Client: The target is the addiction module antitoxin RelB from the Microgenomates group: MATKILFHREVEKDLKKLPKNIRERFFKRVKSIGQNPLSGIPLKGEFEGSRKVRLGDYRIVYQFSAKKKLALVYRIESRQGVYKK

The starting nanobody, numbered sequentially along its chain, is: QVQLQESGGGLVQAGSSLRLACAATGSISNINYMGWYRQAPGKQRGMVAIILFGGVTNYADSVKGRFTISRDNAKNTVYLQMNSLKPEDTATYYCHAERYRFRGLDPDADDYWGQGTQVTVSS

The two are predicted to dock like this:
Amino acid sequence: MATKILFHREVEKDLKKLPKNIRERFFKRVKSIGQNPLSGIPLKGEFEGSRKVRLGDYRIVYQFSAKKKLALVYRIESRQGVYKK
Amino acid sequence: QVQLQESGGGLVQAGSSLRLACAATGSISNINYMGWYRQAPGKQRGMVAIILFGGVTNYADSVKGRFTISRDNAKNTVYLQMNSLKPEDTATYYCHAERYRFRGLDPDADDYWGQGTQVTVSS
């Protein structure tokens, strides 16, 4: 069974701020997450269960539940850090 | 709990246009996204177009520039405008909705599918 992909409403806000070509790449990367949800780099500590994958200068953060076969994409963040603004 | 009713399919010649509609009724709050999938005989069901809650869209490469997904929030209806139809667009087209029931990082989701509407494009 394929993993279902959900999008947190905050991710849609993030997507609207991105260039169109990055949005298209986002959906292709999310399809890959659905095909192999364990491919993301696991986060540790209080973020256990979350994973991240690279998207150019950004990263996609998602929570994966193997029991429910669901992946919630809940954040797109800049890889260059927040100190630039 | 969510009912999806497709309409607008048919038999047309290559180069023609069709507009599919999918009306959603029932417990339609918290729909994550809606979209159109299609399946030809002997093939797997594949995504054609999706529209997220806030209006962001995504399309399969094979239909970009020819198909447009849109939504009428007042009618809870999603449309697929299909222009420049080709014989390879022949398939059963299914409306899909995904509704999640719980917020947070451990949500549940339900899939809903319409009955499907046939689109046949003759050469």
């Amino acid at each position: 069974m394929a993993t279902k992909i959900l999008f947190h409403r905050e991710v849609e806000k993030d997507l609207k701020k991105l260039p169109k070509n990055i949005r298209e790449r986002f959906f292709k990367r999310v399809k890959s997450i659905g095909q192999n949800p364990l491919s993301g780099i696991p986060l540790k500590g209080e973020f256990e269960g979350s994973r991240k994958v690279r998207l150019g200068d950004y990263r996609i953060v998602y929570q994966f539940s193997a029991k429910k076969k669901l992946a919630l994409v809940y954040r797109i963040e800049s890889r260059q850090g927040v100190y630039k603004k | 709990q969510v009912q999806l009713q497709e309409s607008g399919g048919g038999l047309v010649q290559a180069g023609s246009s069709l507009r599919l509609a999918c009306a959603a009724t029932g417990s339609i709050s918290n729909i994550n996204y809606m979209g159109w999938y299609r399946q030809a005989p002997g093939k797997q069901r594949g995504m054609v177009a999706i529209i997220l809650f806030g209006g962001v869209t995504n399309y399969a490469d094979s239909v970009k520039g020819r198909f447009t997904i849109s939504r009428d929030n007042a009618k809870n209806t999603v449309y697929l405008q299909m222009n420049s139809l080709k014989p390879e667009d022949t398939a059963t087209y299914y409306c899909h909705a995904e509704r999640y029931r719980f917020r947070g990082l451990d949500p549940d989701a339900d899939d809903y599918w319409g009955q499907g509407t046939q689109v046949t494009v003759s050469s």

Consultant: All structures and outcomes here come from computational predictions assessed at the interface, not from measurements.

Client: With the starting nanobody as the template, evaluate I31E/L52Y. Ile31 in CDR1 grazes the target's Arg9, and Leu52 in CDR2 packs against its Phe7 and Glu12.

Consultant: Predicted affinity falls sharply, and no reliable binding pose emerges. Tyrosine may be too bulky for the space leucine fills, though Glu31 could also be responsible.

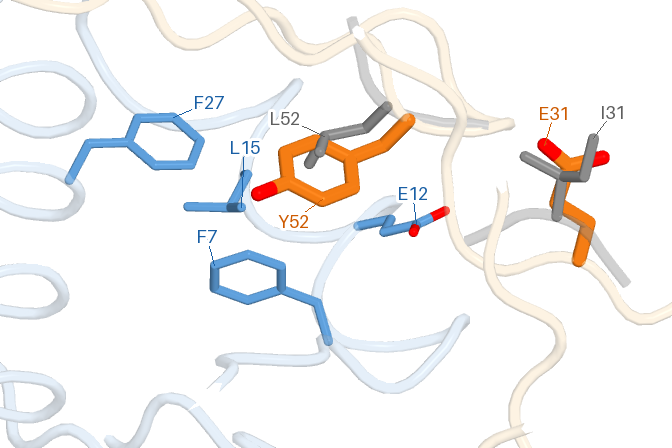
I31E/L52Y near target Phe7, Glu12 and Phe27, with old side chains gray, new ones orange and target residues blue. In every panel, a dashed line is a polar contact in that particular model; the text counts only contacts that most of the models share.

Client: Does N30Y/N58K make a weaker binder? Asn30 in CDR1 brushes the target's Arg9, while Asn58 in CDR2 rests on its Phe27.

Consultant: Yes, much weaker in the prediction, with no dependable pose. Lysine brings a charge to an aromatic contact on an already basic target, which may be unfavorable.

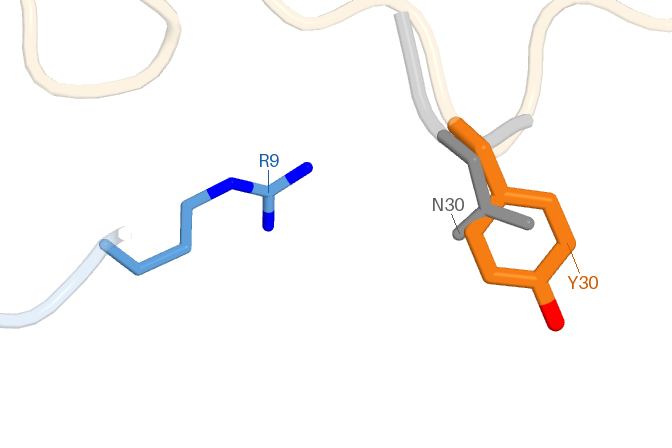
N30Y beside target Arg9.

Client: Is F53Y/N58E worse than the template? Phe53 in CDR2 lies against the target's Arg9, its backbone hydrogen-bonding to Glu12, and Asn58 meets target Phe27.

Consultant: Yes, it is predicted to be far worse, and its placement is uncertain. Both charges at 58 now accompany losses, suggesting Phe27 prefers a neutral neighbor, though neither comes alone.

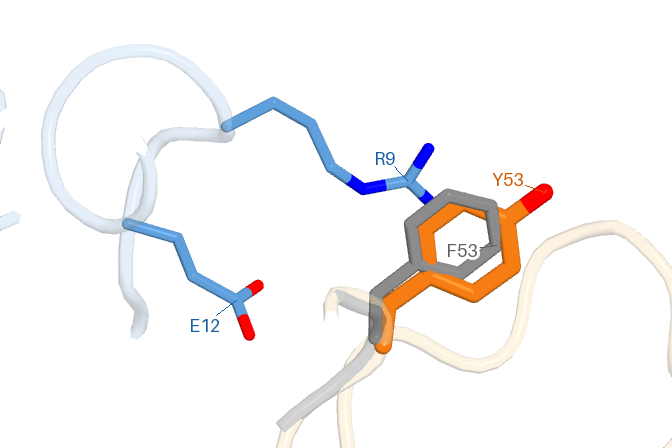
F53Y with target Arg9 and Glu12.

Client: Could L52V/G54D weaken the interaction? Leu52 contacts the target's Phe7 and Glu12, and the backbone of Gly54 in CDR2 hydrogen-bonds to its Glu12 and Lys16.

Consultant: Yes, it likely weakens it greatly, and no convincing complex is predicted. Valine may fall short of Phe7, while aspartate could repel Glu12 or distort the loop.

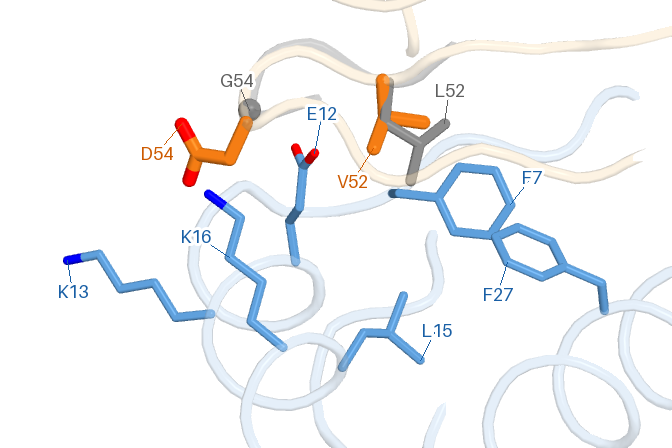
L52V/G54D among target Phe7, Glu12 and Lys16.

Client: Does G54H/D111T give better affinity? Gly54 makes those backbone bonds, and Asp111 in CDR3 forms a salt bridge with the target's Lys4.

Consultant: No, predicted affinity is poorer, and the pose is unreliable. Threonine cannot keep the salt bridge, and histidine may crowd a loop lying close against the target's helix.

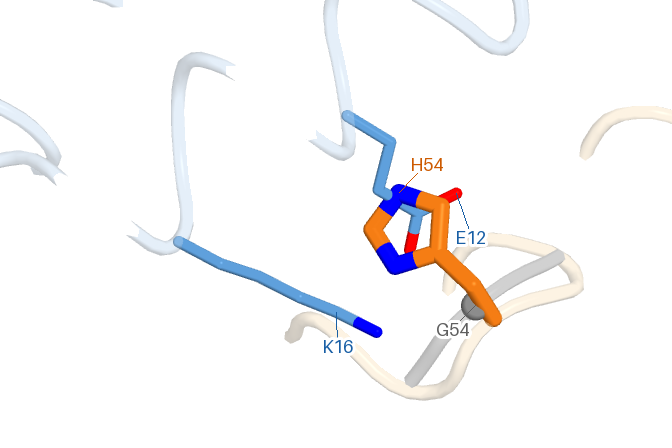
G54H next to target Glu12 and Lys16.

Client: Give a verdict on Y100E/D106V, both in CDR3: tighter, looser or the same? Tyr100 packs against the target's Leu6, and Asp106 forms a salt bridge with its Lys68.

Consultant: Much tighter, by prediction, so this becomes the template. Glu100 forms a salt bridge with target Arg9, while Val106 has no lasting contact. The binder's Asn32 gains a hydrogen bond to the backbone of target Phe7, and its Leu105 loses its packing on target Gln63. The new charge pair plausibly helps, but either substitution could drive the gain.

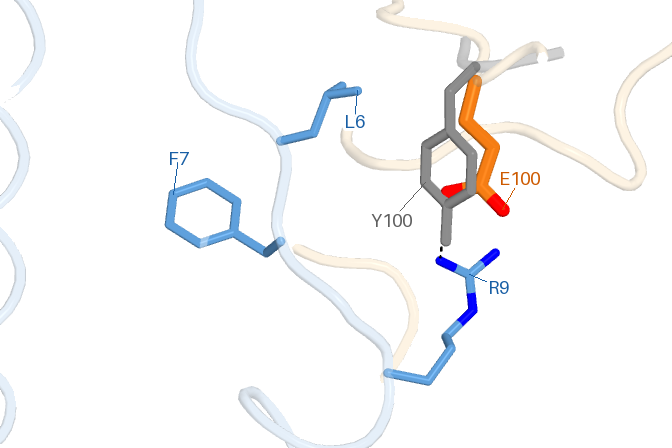
Y100E with target Leu6, Phe7 and Arg9.

Client: Evaluate L52W/G54T on this template. Leu52 now touches the target's Phe27 as well as Phe7 and Glu12, and Gly54 still bonds to its Glu12 and Lys16.

Consultant: Computed affinity drops steeply, without a credible pose. Tryptophan may overfill the space between the phenylalanines, and branched threonine may resist a backbone shape that glycine adopts easily.

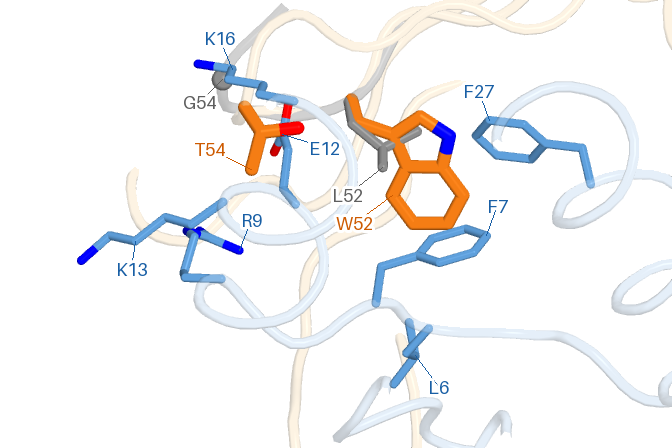
L52W/G54T near target Phe7, Glu12, Lys16 and Phe27.

Client: Does N32K/L105V make a weaker binder? Asn32 in CDR1 sits against the target's Leu6 and bonds to its Phe7 backbone, while Leu105 in CDR3 only skims its Gln63.

Consultant: Yes, it is expected to be far weaker, with no settled pose. Lysine probably loses the short-reach hydrogen bond and adds positive charge near target Arg9. Val105 might also reshape CDR3.

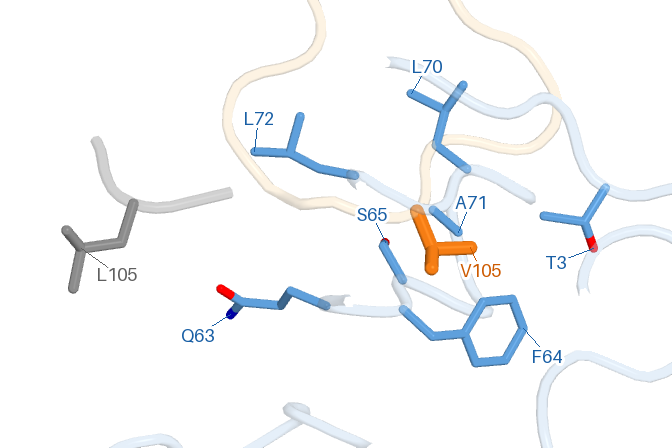
L105V near target Gln63, Leu70 and Leu72.

Client: Is G55S/D111N worse than the template? The backbone of Gly55 in CDR2 hydrogen-bonds to the target's Glu12, and Asp111 pairs with its Lys4.

Consultant: Yes, far worse as modelled, and the docking is uncertain. Asparagine keeps aspartate's shape but lacks the charge for a salt bridge, and serine may strain the glycine turn.

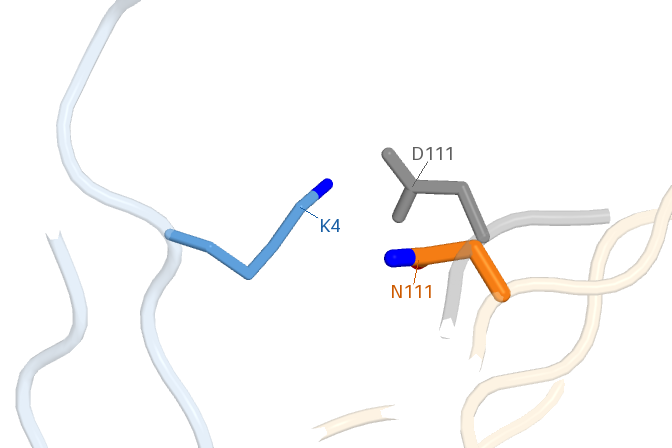
D111N beside target Lys4.

Client: Could L52Y/L105E weaken the interaction? Leu52 nestles among the target's Phe7, Glu12 and Phe27, and Leu105 lightly touches its Gln63.

Consultant: Yes, a large loss is predicted, with no trustworthy pose. Tyr52 now accompanies a loss with two different partners, which suggests a poor fit without clearing Glu105.

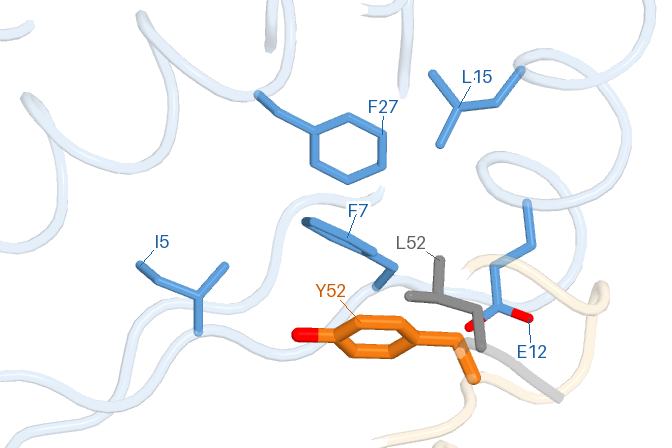
L52Y among target Phe7, Glu12 and Phe27.

Client: Does F53E/D110Y give better affinity? Phe53 leans on the target's Arg9 and bonds through its backbone to Glu12, while Asp110 in CDR3 has no consistent target contact.

Consultant: Yes, predicted affinity is better, and this is the new template. Glu53 forms a salt bridge with Arg9 as Glu100 loses its own, and Tyr110 grazes target Lys4. The binder's Ile50 now packs against target Phe27, and its framework residues Asp61 and Lys64 pair with target Lys28 and Glu24, respectively. These gains may outweigh Glu53 sitting near the like-charged Glu12, though neither substitution can be credited alone.

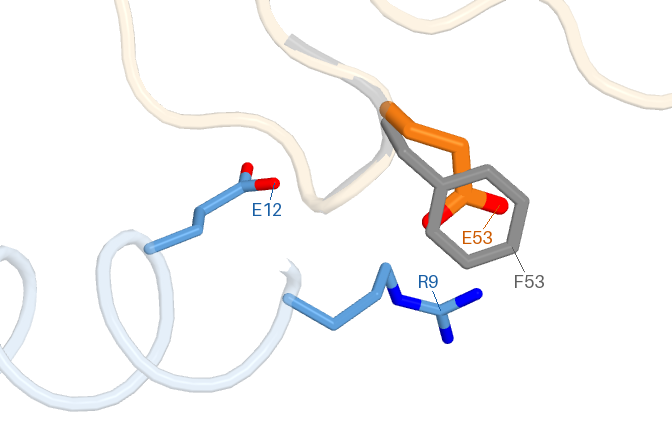
F53E with target Arg9 and Glu12.

Client: What is the verdict on Y33S/V56A? Tyr33 in CDR1 packs against the target's Phe7. Val56 in CDR2 touches its Glu12, Leu15, Lys16 and Phe27, with a backbone hydrogen bond to Glu12.

Consultant: Much looser in the prediction, with no clear pose. Both side chains shrink, probably leaving gaps over the target's hydrophobic surface.

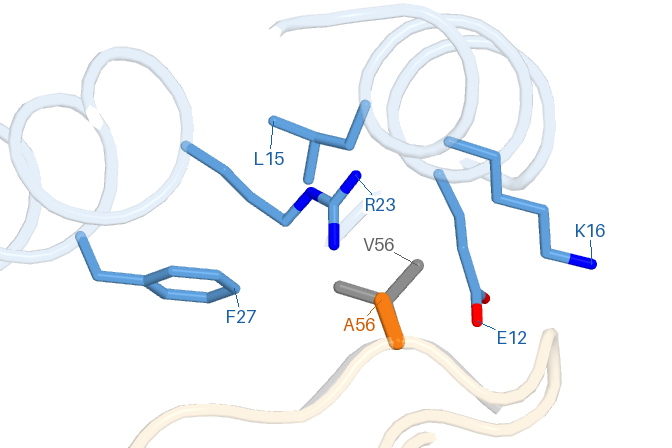
V56A near target Glu12, Leu15, Lys16 and Phe27.

Client: Evaluate G55Y/V56M. Both old residues bond to the target's Glu12 through their backbones, and Val56 also fills the space by its Leu15, Lys16 and Phe27.

Consultant: Predicted affinity decreases greatly, and the complex is poorly defined. A large ring replacing glycine could disrupt the turn, so this says little about methionine alone.

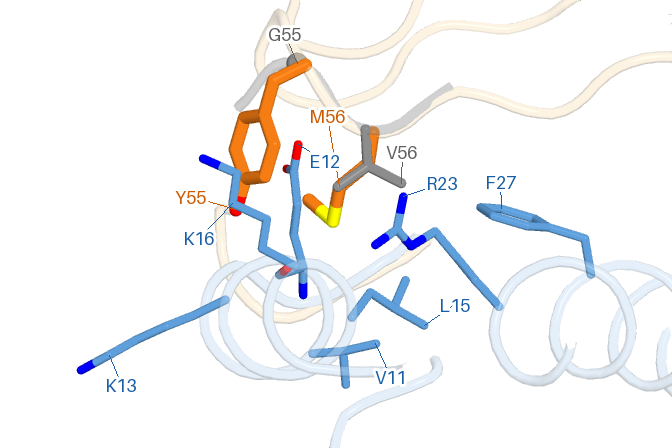
G55Y/V56M near target Glu12, Leu15, Lys16 and Phe27.

Client: Does L52F/P107F make a weaker binder? Leu52 meets the target's Phe7, Glu12 and Phe27, and Pro107 in CDR3 lies on its Leu6, Leu70 and Leu72.

Consultant: Yes, much weaker as computed, with no reliable placement. Both sites stay hydrophobic, so shape is the likelier problem: the rings add bulk, and losing proline may loosen CDR3.

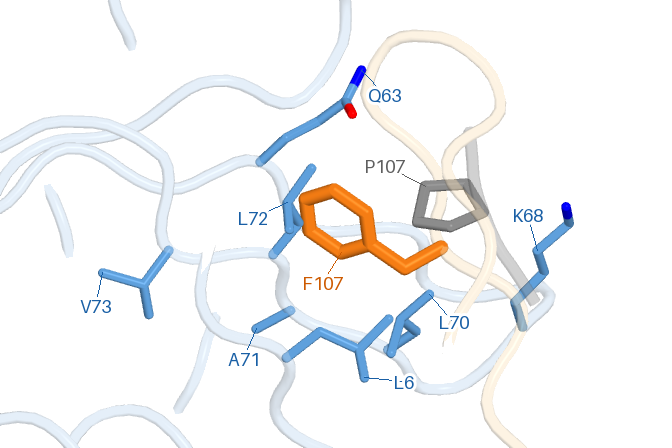
P107F near target Leu6, Leu70 and Leu72.

Client: Is G54K/A109D worse than the template? Gly54 bonds to the target's Glu12 and Lys16, and Ala109 in CDR3 tucks against its Lys4 and Leu6.

Consultant: Yes, it is predicted to be far worse, lacking a dependable pose. Acidic, basic and neutral replacements for Gly54 all accompany losses, hinting that space or backbone shape matters more than charge. Aspartate against Leu6 may also be costly.

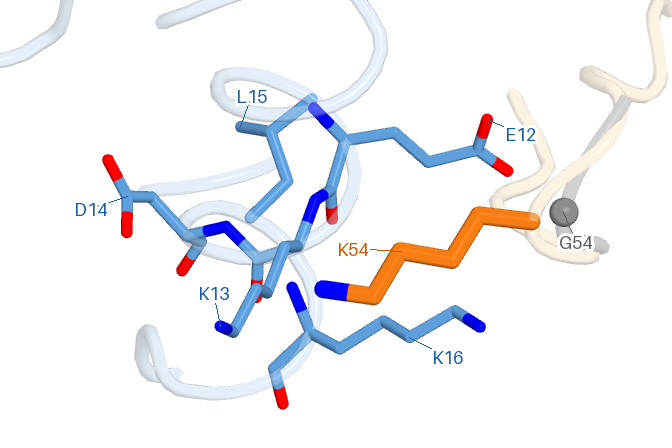
G54K beside target Glu12 and Lys16.

Client: Could V56L/V106L weaken the interaction? Val56 contacts the target's Glu12, Leu15, Lys16 and Phe27. In this template, Val106 packs against target Lys68 and makes a backbone hydrogen bond to it.

Consultant: Unlikely; it is predicted to strengthen it, and the variant becomes the template. Leu56 keeps valine's contacts, including the backbone bond to Glu12. Leu106 holds Lys68 and also reaches target Gln63, Leu70 and Leu72, while the binder's Pro107 gives up those two leucines. Longer hydrophobic side chains may fill both sites better, but their shares are unresolved.

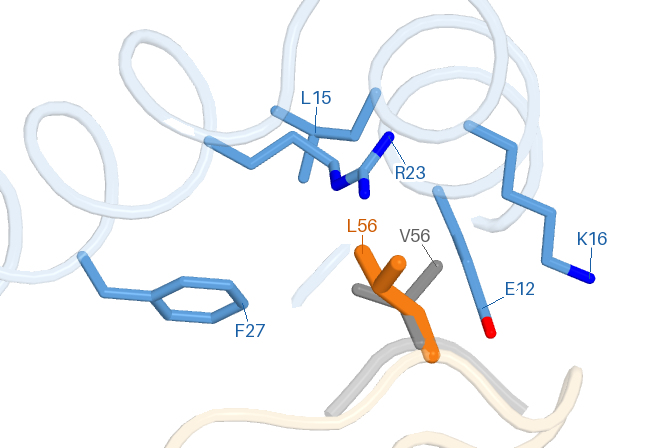
V56L with target Glu12, Leu15, Lys16 and Phe27.

Client: Does L56V/L106D give better affinity? Leu56 covers the target's Glu12, Leu15, Lys16 and Phe27, and Leu106 its Gln63, Lys68, Leu70 and Leu72.

Consultant: No, predicted affinity is far poorer, and no firm pose emerges. This variant differs from the previous template only by aspartate replacing valine at 106, which implicates Asp106. A charge probably suits the leucine patch badly, although the starting design accommodates it, so context matters.

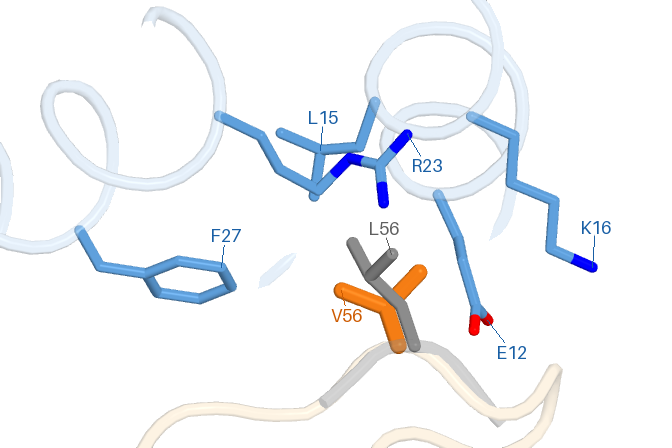
L56V with target Glu12, Leu15, Lys16 and Phe27.

Client: What is the verdict on L56H/E98D? Leu56 occupies that same site by the target's Leu15 and Phe27, and Glu98 in CDR3 just brushes its Lys4, Ile5 and Leu6.

Consultant: Much looser by prediction, with an uncertain pose. Polar histidine may fit the hydrophobic site poorly. Glu98's faint contacts do not reveal what shortening it does.

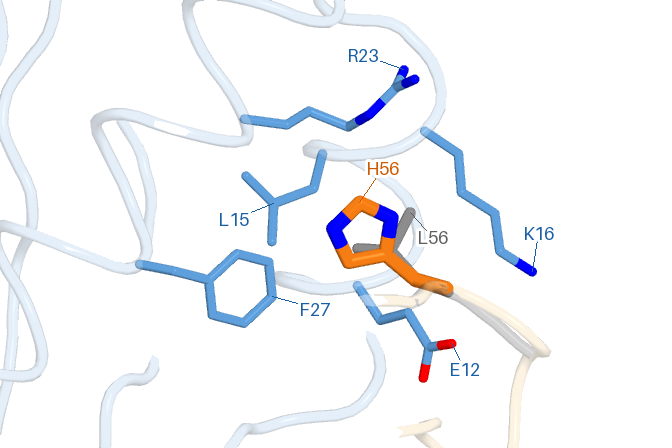
L56H near target Glu12, Leu15, Lys16 and Phe27.

Client: Which design is best overall?

Consultant: The one carrying F53E/V56L/Y100E/D106L/D110Y, which has a confidently modelled interface and is predicted to bind far better than the start: QVQLQESGGGLVQAGSSLRLACAATGSISNINYMGWYRQAPGKQRGMVAIILEGGLTNYADSVKGRFTISRDNAKNTVYLQMNSLKPEDTATYYCHAERERFRGLLPDAYDYWGQGTQVTVSS

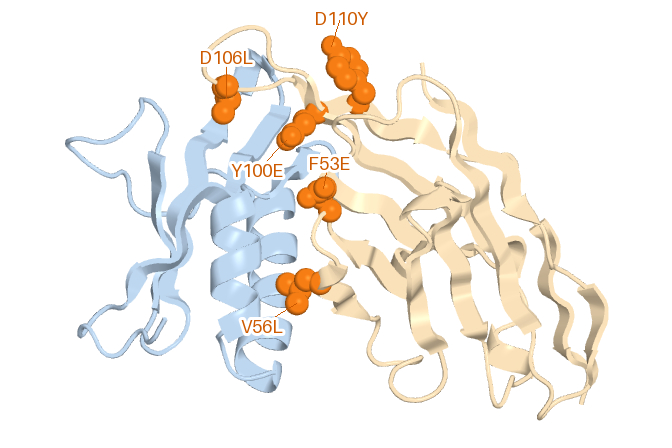
The whole final complex, with the target pale blue, the binder pale orange and side chains that differ from the start as orange spheres.

Client: What does this target want from a binder?

Consultant: The predictions favor well-fitted hydrophobic side chains in two areas. The binder's Tyr33, Ile50, Leu52 and Leu56 cover the target's Phe7, Leu15 and Phe27, with neutral Asn58 alongside. In CDR3, Leu106 covers target Leu70 and Leu72, while Pro107 and the small Ala109 meet Leu6.

They also favor keeping the binder's Gly54 and Gly55, whose backbones hold target Glu12, and Asn32, which bonds to the backbone of target Phe7. Around these, binder acids meet target bases: Glu53 with Arg9, Asp61 with Lys28, Asp108 with Lys68 and Asp111 with Lys4. Binder Lys64 adds the reverse pairing with target Glu24, and Glu100 ends up against target Leu6.

The predictions argue against resizing the binder's Leu52, replacing either glycine, neutralizing Asp111, putting a small or polar residue at 56, or placing charge at 58, 106 or 109. Because the substitutions come in pairs, most of these cautions are inferences about the individual positions.